The target is a bAvd-like domain-containing protein from Bacteroidota.

Target sequence: MAIYDNLPVFKETYDLLLQFIRLSNGLQRDFRYTIGERLRSVMMDLCIDIYRANADREKLTFIATAREKVVAIKIQIRVLHDTRQISTKQYAQLIDHIESISKQLASWNKYVKKQRTENELK

Starting nanobody, numbered sequentially along the chain: QVQLVESGGGMVQPGGSLRLSCAASGFTFKYYAMAWVRRAPGKGPEWVSTINTGSGSTYYADSVKGRFTISRDNAKNTLYLQMNSLKPEDTALYYCARNAGYGNGESLEGLDYWGQGTQVTVSS

Structure prediction before any mutation:
């Protein structure tokens, strides 16, 4: 557990989850139990994908799944903002987290592909 | 494209202080964890310190804990290392490096871009 707390992209994702849990208390009931619960679940699954990508040999699969969840999270956060369930300030804070996660996952994907190509040429 | 340029190195006596700076460009600085790494004469690279994204958590190697302070100014795209109570064993070439997010923040893993380094020499 301590090792994953020191992984920057995992820490960022965990912080996003905690921030969303805190703000979800302010969602209207309908949103809280629909998009709110779904968003919390996909953020948890994103943490798990990053954990798996770090621990497993088949990293590209977990990174790809994580990157798909990043897109899903962006869309759902946008919906919460467009329906006025979260403020523009709250939206900006969440988007800042998810954009950082997105860029770090892209860098990870690129690194793993480079390593795979170098190993195949050996 | 990604550029990291260290500065602030020099010669100091034991017990002295130095502040290193690293100017970053070519990427969104605030989105990445950043690290300081050092290479002592005749030795391989050694992780020194990491600061997470934003104004996040800081981590230090046991050999520097309590003496060194990592910080960042995201508005200026600059990473800092304040080094106090310097010892001869701190003599090294100090590198600024970007953590791509997937490396253990307390190691050299995942440092995808490095600067050219700034020399710190601690001697009487």
């Amino acid at each position: 557990m301590a090792i994953y707390d020191n992984l920057p992209v995992f820490k960022e994702t965990y912080d996003l989850l905690l921030q969303f849990i805190r703000l979800s208390n302010g969602l209207q009931r309908d949103f809280r139990y629909t998009i709110g619960e779904r968003l919390r679940s996909v953020m948890m699954d994103l943490c798990i994908d990053i954990y798996r990508a770090n621990a497993d040999r088949e990293k590209l699969t977990f990174i790809a799944t994580a990157r798909e969840k990043v897109v899903a999270i962006k869309i759902q956060i946008r919906v919460l903002h467009d329906t006025r369930q979260i403020s523009t300030k709250q939206y900006a804070q969440l988007i800042d987290h998810i954009e950082s996660i997105s860029k770090q996952l892209a860098s990870w994907n690129k690194y793993v592909k480079k390593q795979r190509t170098e190993n195949e040429l050996k | 494209q990604v550029q990291l340029v260290e500065s602030g190195g020099g010669m100091v006596q034991p017990g002295g202080s130095l502040r290193l700076s690293c100017a970053a460009s070519g990427f969104t600085f605030k989105y990445y964890a950043m690290a300081w790494v050092r290479r002592a004469p005749g030795k391989g690279p050694e992780w020194v310190s990491t600061i997470n994204t934003g104004s996040g958590s800081t981590y230090y190697a046991d050999s520097v804990k309590g003496r060194f302070t990592i910080s960042r100014d995201n508005a200026k795209n600059t990473l800092y290392l304040q080094m106090n109570s310097l010892k001869p064993e701190d003599t090294a070439l100090y590198y600024c490096a970007r953590n791509a997010g997937y490396g253990n923040g307390e190691s050299l893993e995942g440092l995808d871009y490095w600067g050219q380094g700034t020399q710190v020499t601690v001697s009487s």

All structures and binding outcomes here are computer predictions, not measurements.

What does p.Asn52Ser/p.Glu106Tyr do to the starting nanobody?

The pair is predicted to be deleterious. Binder Glu106, in CDR3, originally hydrogen bonds to target Asn6, while Asn52, in CDR2, grazes target Pro8 and Lys11. The variant cannot be placed reliably on the target. Losing the glutamate's bond may matter, but the two mutations cannot be judged separately.

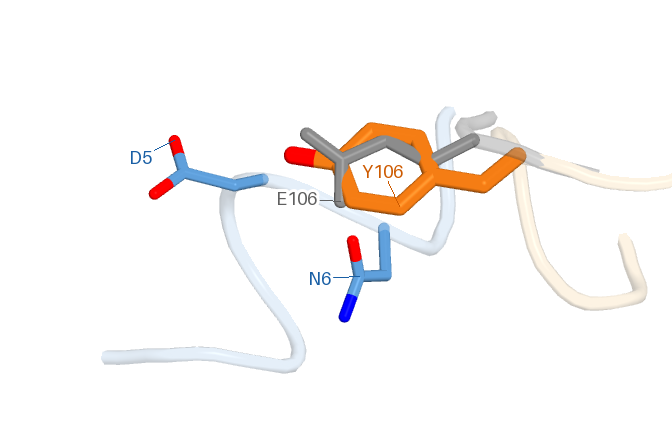
Binder p.Glu106Tyr, with the old side chain gray, the new one orange, and target Asp5 and Asn6 blue. In every panel, a dashed line is a polar contact in that particular model; the discussion ignores those that don't recur across predictions.

How does p.Tyr59Ala/p.Gly101Val fare?

It comes out behind the start in the prediction. Binder Tyr59, in CDR2, only brushes target Asp5 and Asn6, whereas Gly101, in CDR3, forms a backbone-to-backbone hydrogen bond with target Val9. A branched side chain could obstruct that close approach, though the variant gives no dependable structure to check.

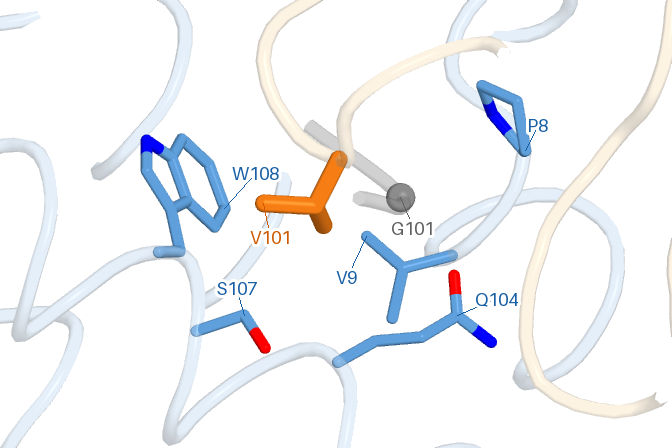
Binder p.Gly101Val with target Pro8, Val9, Gln104, Ser107 and Trp108.

What about p.Gly101Trp alone?

Predicted affinity is far lower, and no convincing complex emerges. The binder's glycine lets its main chain reach that of target Val9, and a bulky indole probably cannot fit in the same space.

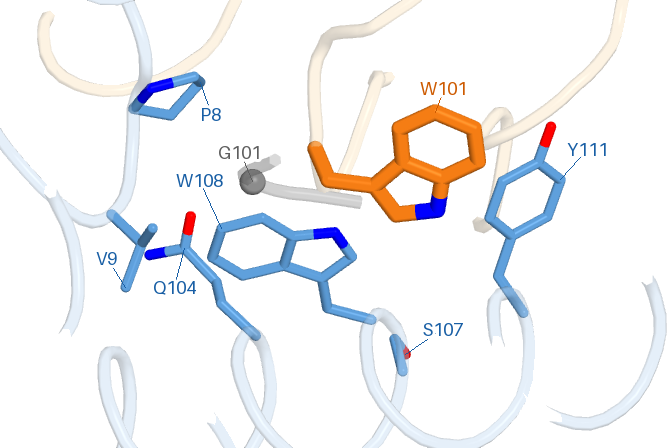
Binder p.Gly101Trp with target Val9, Gln104, Trp108 and Tyr111.

What follows from p.Tyr59Asn/p.Asn104Pro?

This variant is predicted to be beneficial and becomes the running best. Binder Asn59 has no stable target contact, and Pro104, in CDR3, skims target Asn6 and Leu7 much as the asparagine did. Elsewhere, binder Tyr32 gains a hydrogen bond to target Ser107, while target Asn6 loses its backbone bond with binder Gly105 and its packing with Glu106. These contacts do not readily explain the gain. Proline may stiffen the loop, but neither mutation is tested alone.

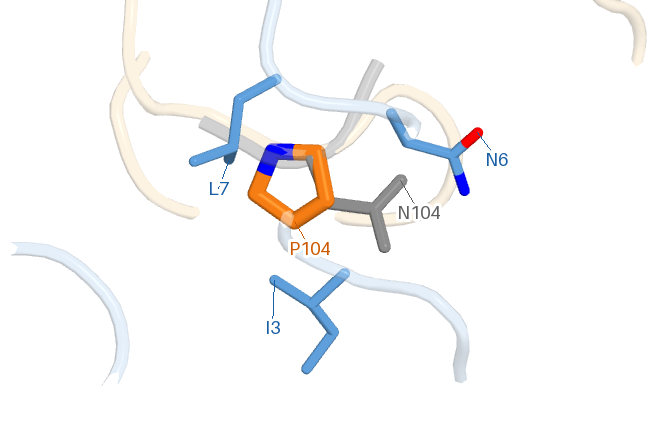
Binder p.Asn104Pro with target Ile3, Asn6 and Leu7.

How does the running best respond to p.Gly101Leu?

It falls far behind in the prediction. The backbone bond from binder Gly101 to target Val9 gives way to an uncertain placement. Leucine is smaller and more flexible than tryptophan, yet apparently still too large.

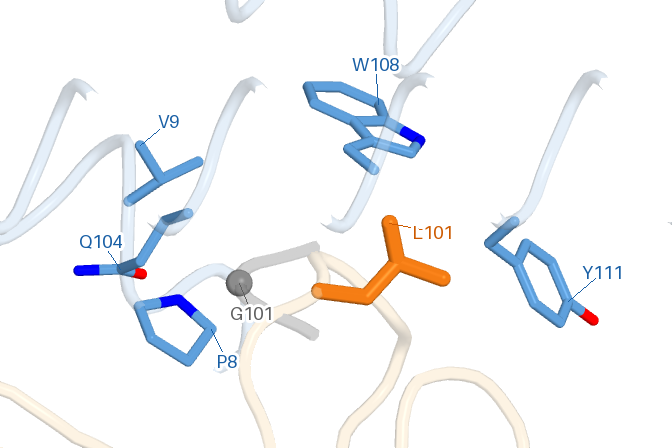
Binder p.Gly101Leu with target Pro8, Val9, Gln104 and Trp108.

What is the effect of p.Tyr31Thr/p.Tyr102Gln?

It is predicted to be strongly deleterious. Binder Tyr31, in CDR1, lies against target Glu99, Ser100 and Lys103, and Tyr102, in CDR3, meets target Trp108 and Tyr111. With both rings replaced by smaller polar groups, no reliable binding mode remains. Lost packing surface is a likely cause, though each site's share is unknown.

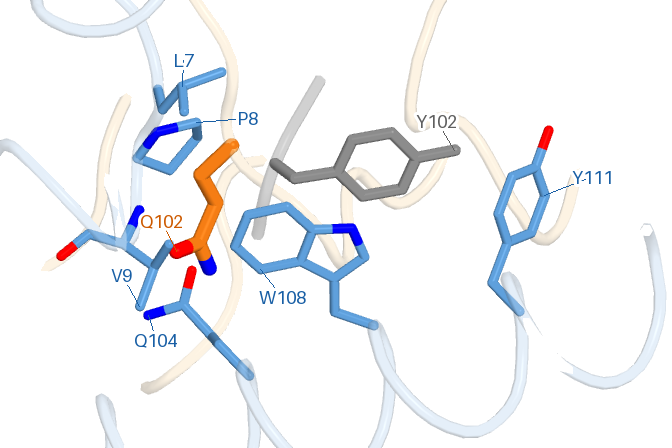
Binder p.Tyr102Gln, laid onto the earlier design's pose, with target Val9, Trp108 and Tyr111.

Where does p.Tyr32Glu/p.Arg98Glu rank?

It comes out far behind in the prediction. Binder Tyr32, in CDR1, rests on target Lys103 and Gln104 and bonds to Ser107, which binder Arg98, in CDR3, only grazes. The variant has no trustworthy placement. Removing a ring while making this patch much more negative may disturb either the interface or the loops themselves.

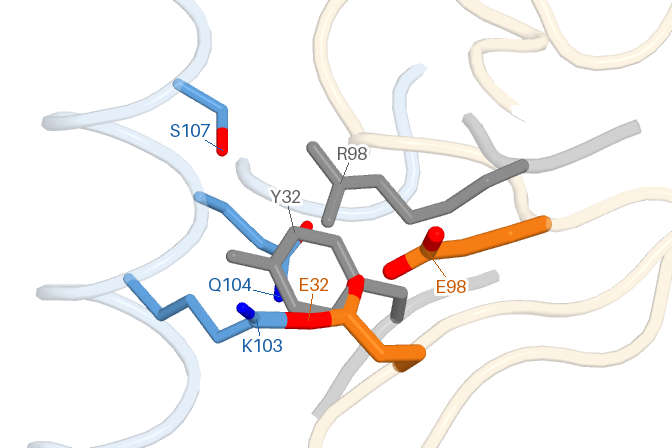
Binder p.Tyr32Glu/p.Arg98Glu with target Lys103, Gln104 and Ser107.

What happens with p.Tyr31Pro?

Predicted affinity drops sharply, and the complex becomes uncertain. Besides its ring contacts, binder Tyr31 makes backbone hydrogen bonds to target Ser100 and Gln104. Proline removes the aromatic surface and restricts the backbone, so it could compromise both kinds of contact.

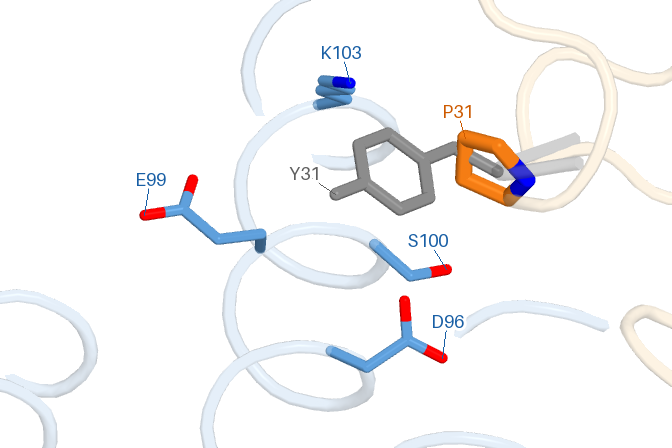
Binder p.Tyr31Pro with target Asp96, Glu99, Ser100 and Lys103.

And with p.Tyr102Asp?

The mutation is predicted to be strongly deleterious, leaving no well-defined complex. Binder Tyr102 sits against the aromatic side chains of target Trp108 and Tyr111. A short, charged aspartate is costly to shield from water and is probably a poor partner for them.

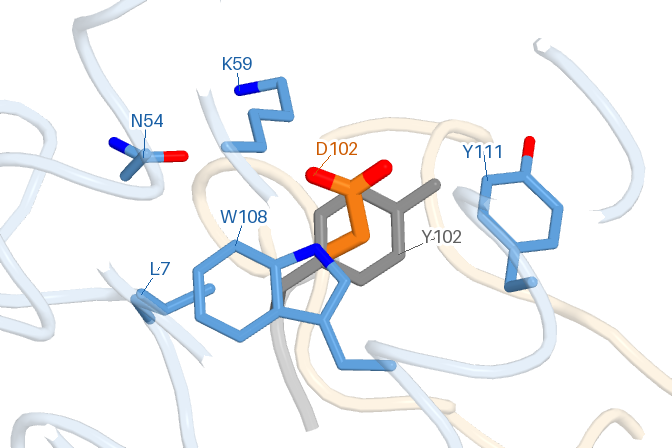
Binder p.Tyr102Asp with target Leu7, Lys59, Trp108 and Tyr111.

How does p.Gly101Ala compare with the running best?

Its predicted affinity is far lower. Adding just a methyl group where the binder's backbone bonds to target Val9 leaves no credible docking. Either the space is very tight or the loop needs a backbone shape that glycine adopts most easily.

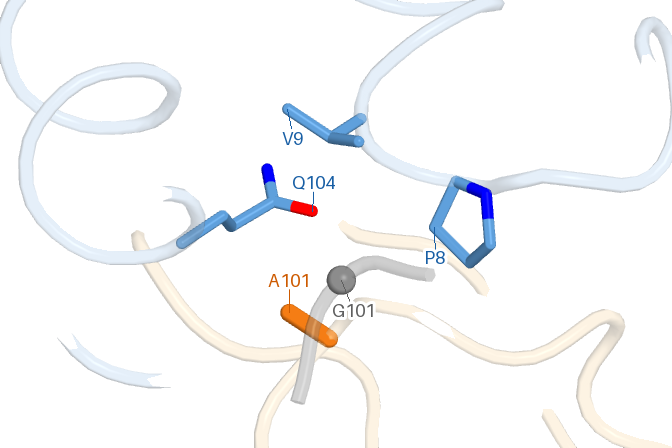
Binder p.Gly101Ala with target Pro8, Val9 and Gln104.

What does p.Gly54Phe do?

It comes out ahead in the prediction and is carried forward. Binder Gly54, in CDR2, has no lasting target contact, whereas phenylalanine reaches target Glu12, Asp96, His97 and Ser100. The ring plausibly covers helical surface that was going unused. Binder Tyr31 and Tyr102 also gain packing with target Asp96 and Ser107, respectively, and binder Gly105 recovers its backbone bond with target Asn6. Hydrogen bonds from binder Tyr32 to target Ser107 and from binder Thr53 to target Glu12 are lost.

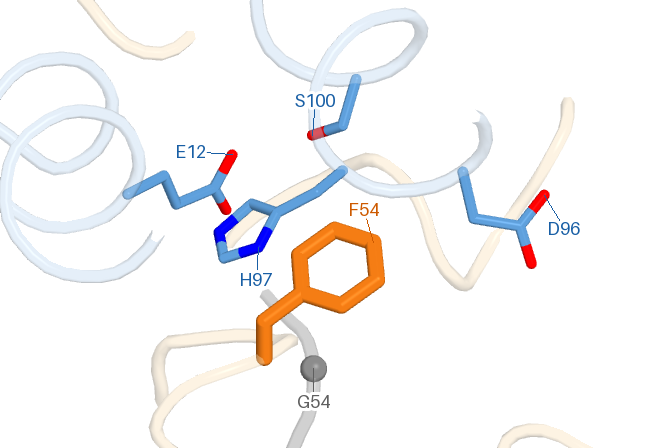
Binder p.Gly54Phe with target Glu12, Asp96, His97 and Ser100.

What is the outcome of p.Tyr31Asn?

It is predicted to be strongly deleterious. Binder Asn31 keeps the backbone bonds to target Ser100 and Gln104 and still lies against Ser100, but it loses the tyrosine's contacts with target Asp96, Glu99 and Lys103. This suggests that the large side chain matters in its own right.

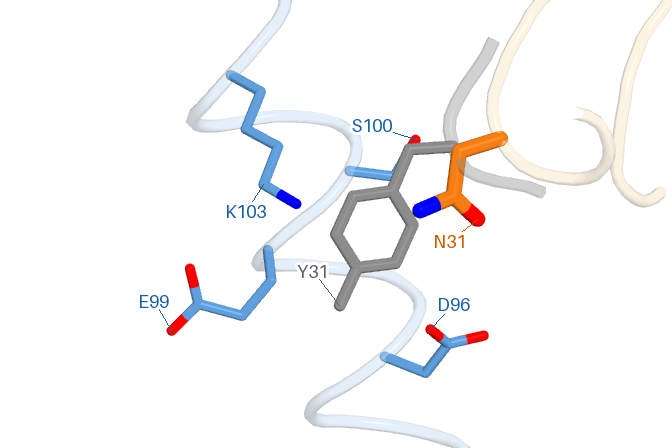
Binder p.Tyr31Asn with target Asp96, Glu99, Ser100 and Lys103.

How does p.Thr53Val fare?

Predicted affinity is lower. Binder Thr53, in CDR2, lightly contacts target Glu12 and Ser100. Valine presses more closely on Glu12, while binder Tyr32 loses its packing with target Gln104. The two side chains are similar in shape, so the cost may come from swapping a hydroxyl for a methyl beside a carboxylate.

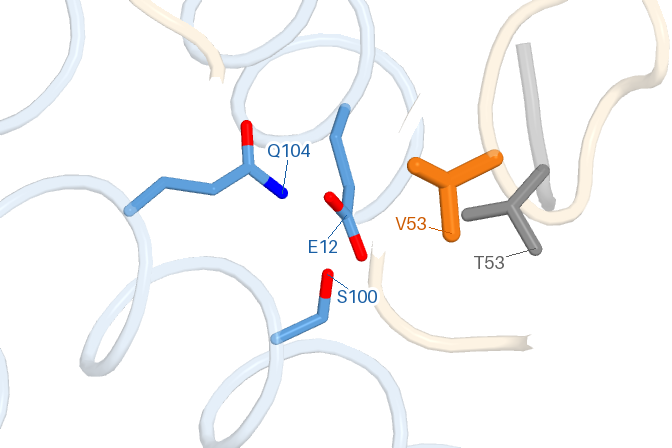
Binder p.Thr53Val with target Glu12, Ser100 and Gln104.

What about p.Asn52Thr?

Predicted affinity is higher, and the mutation joins the running best. Where binder Asn52 only brushes target Pro8 and Lys11, threonine settles against both, and binder Ser57 gains a hydrogen bond to that lysine. A compact, branched side chain may suit the proline ring and the lysine's hydrocarbon stem.

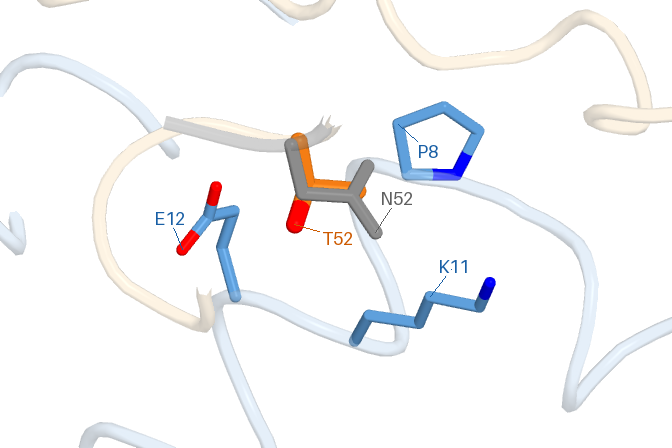
Binder p.Asn52Thr with target Pro8, Lys11 and Glu12.

Where does p.Ala33Lys/p.Ala100Tyr land?

It lands far behind in the prediction, and the nanobody binds in a different modelled pose. Binder Ala33, in CDR1, fits against target Pro8, but lysine finds no steady partner. In CDR3, Tyr100 leans on target Lys103 and Ser107, where alanine only skims Gln104 and Ser107. Either larger residue could be displacing the binder.

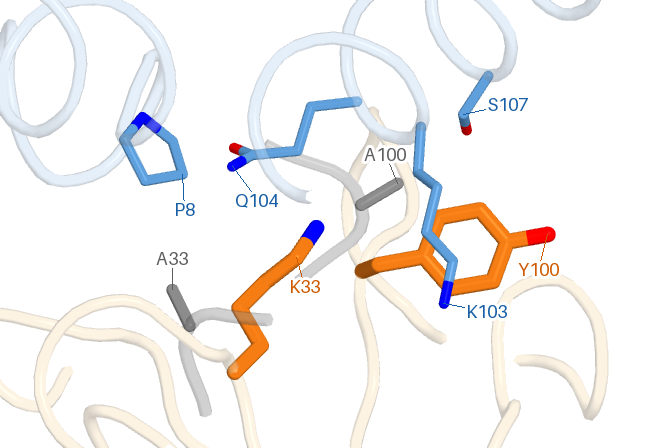
Binder p.Ala33Lys/p.Ala100Tyr with target Pro8, Lys103, Gln104 and Ser107.

What is the effect of p.Gly101Ser?

It is predicted to be strongly deleterious, with no reliable complex in which to look for the bond to target Val9. Small, polar serine fares like alanine, leucine and tryptophan, which suggests that this binder position has no tolerance for a side chain.

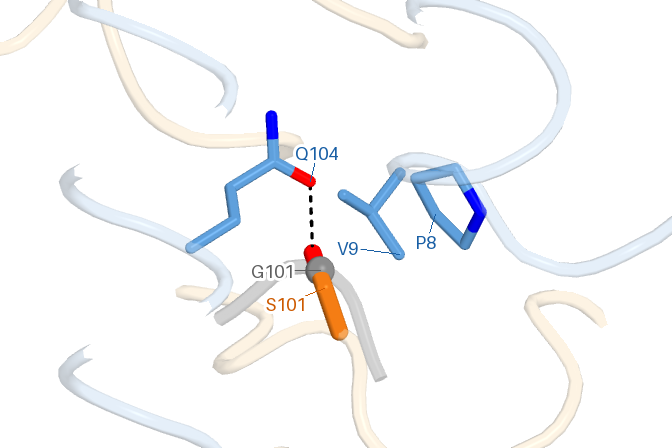
Binder p.Gly101Ser with target Pro8, Val9 and Gln104.

How does p.Thr52Gln compare?

It comes out behind in the prediction. Binder Gln52 retains contact with target Pro8 and Lys11, and binder Ser55 gains a hydrogen bond to target Asp15. However, the backbone bonds from binder Thr53, Phe54 and Ser55 to target Glu12 disappear. The longer side chain may nudge CDR2 out of position around that glutamate.

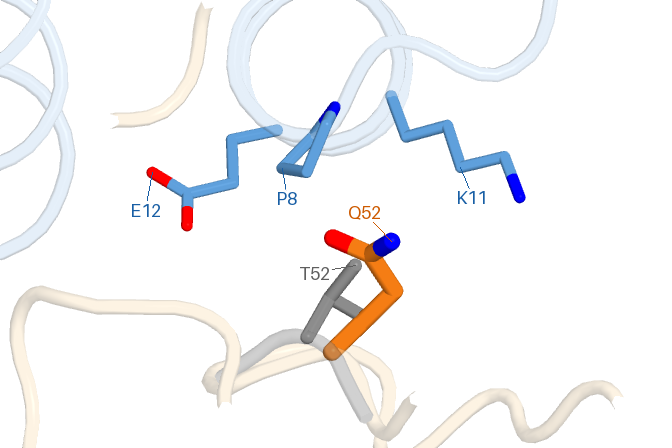
Binder p.Thr52Gln with target Pro8, Lys11 and Glu12.

What happens with p.Tyr102Phe/p.Gly105Ser?

Predicted affinity is far lower. Binder Phe102 keeps contact with target Trp108 and Tyr111 but loses Ser107, while Ser105, in CDR3, keeps the backbone bond to target Asn6 and adds further hydrogen bonding there. Binder Tyr32 gains contacts with target Lys103 and Ser107. In CDR2, Thr52 loses its packing with target Pro8 and Lys11, and Thr53 trades its backbone bond to target Glu12 for a side-chain one. The new bonds apparently do not repay the rearrangement, and neither mutation can be singled out.

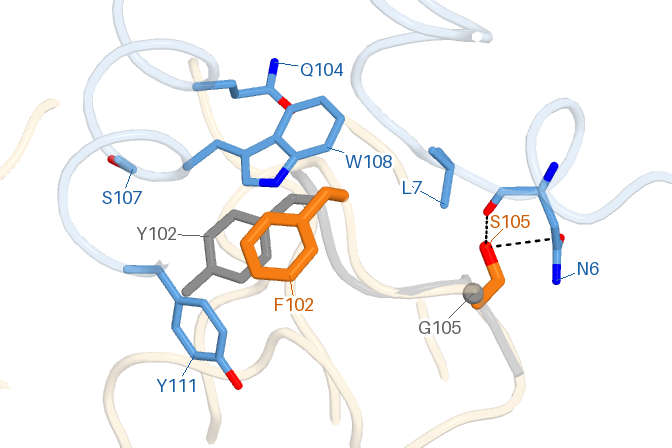
Binder p.Tyr102Phe/p.Gly105Ser with target Asn6, Ser107, Trp108 and Tyr111.

Which design ranks highest overall?

The variant carrying p.Asn52Thr/p.Gly54Phe/p.Tyr59Asn/p.Asn104Pro comes out far ahead of the start in the prediction, with a confidently modelled interface.

Its sequence: QVQLVESGGGMVQPGGSLRLSCAASGFTFKYYAMAWVRRAPGKGPEWVSTITTFSGSTNYADSVKGRFTISRDNAKNTLYLQMNSLKPEDTALYYCARNAGYGPGESLEGLDYWGQGTQVTVSS

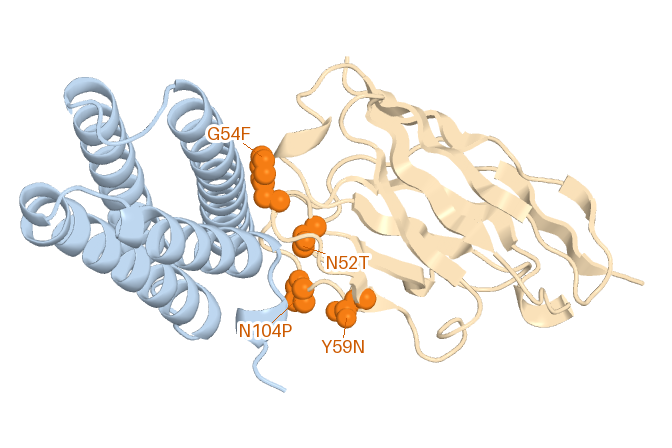
The final complex, with the target pale blue, the binder pale orange, and side chains that differ from the start as orange spheres.

What does this target want from a binder?

The predictions favor aromatic side chains against its helices: binder Tyr31 on target Asp96, Glu99, Ser100 and Lys103, binder Phe54 on target Glu12, Asp96, His97 and Ser100, and binder Tyr102 on target Ser107, Trp108 and Tyr111. Around target Pro8 and Val9 they favor compact binder residues, with threonine at 52, glycine at 101 and probably alanine at 33.

Polar contacts complete the modelled interface. Binder Lys30 forms a salt bridge with target Asp96, the backbone of binder residues 53 to 55 holds target Glu12, binder Ser57 bonds to target Lys11, and binder Gly105 pairs with the backbone of target Asn6. In the binder, threonine is preferred to valine at 53, and Asn59 and Pro104 are supported only as a pair.

The predictions argue against adding a side chain at binder position 101, removing the rings at 31 or 102, and gaining new contacts at the expense of CDR2's fit against target Pro8, Lys11 and Glu12.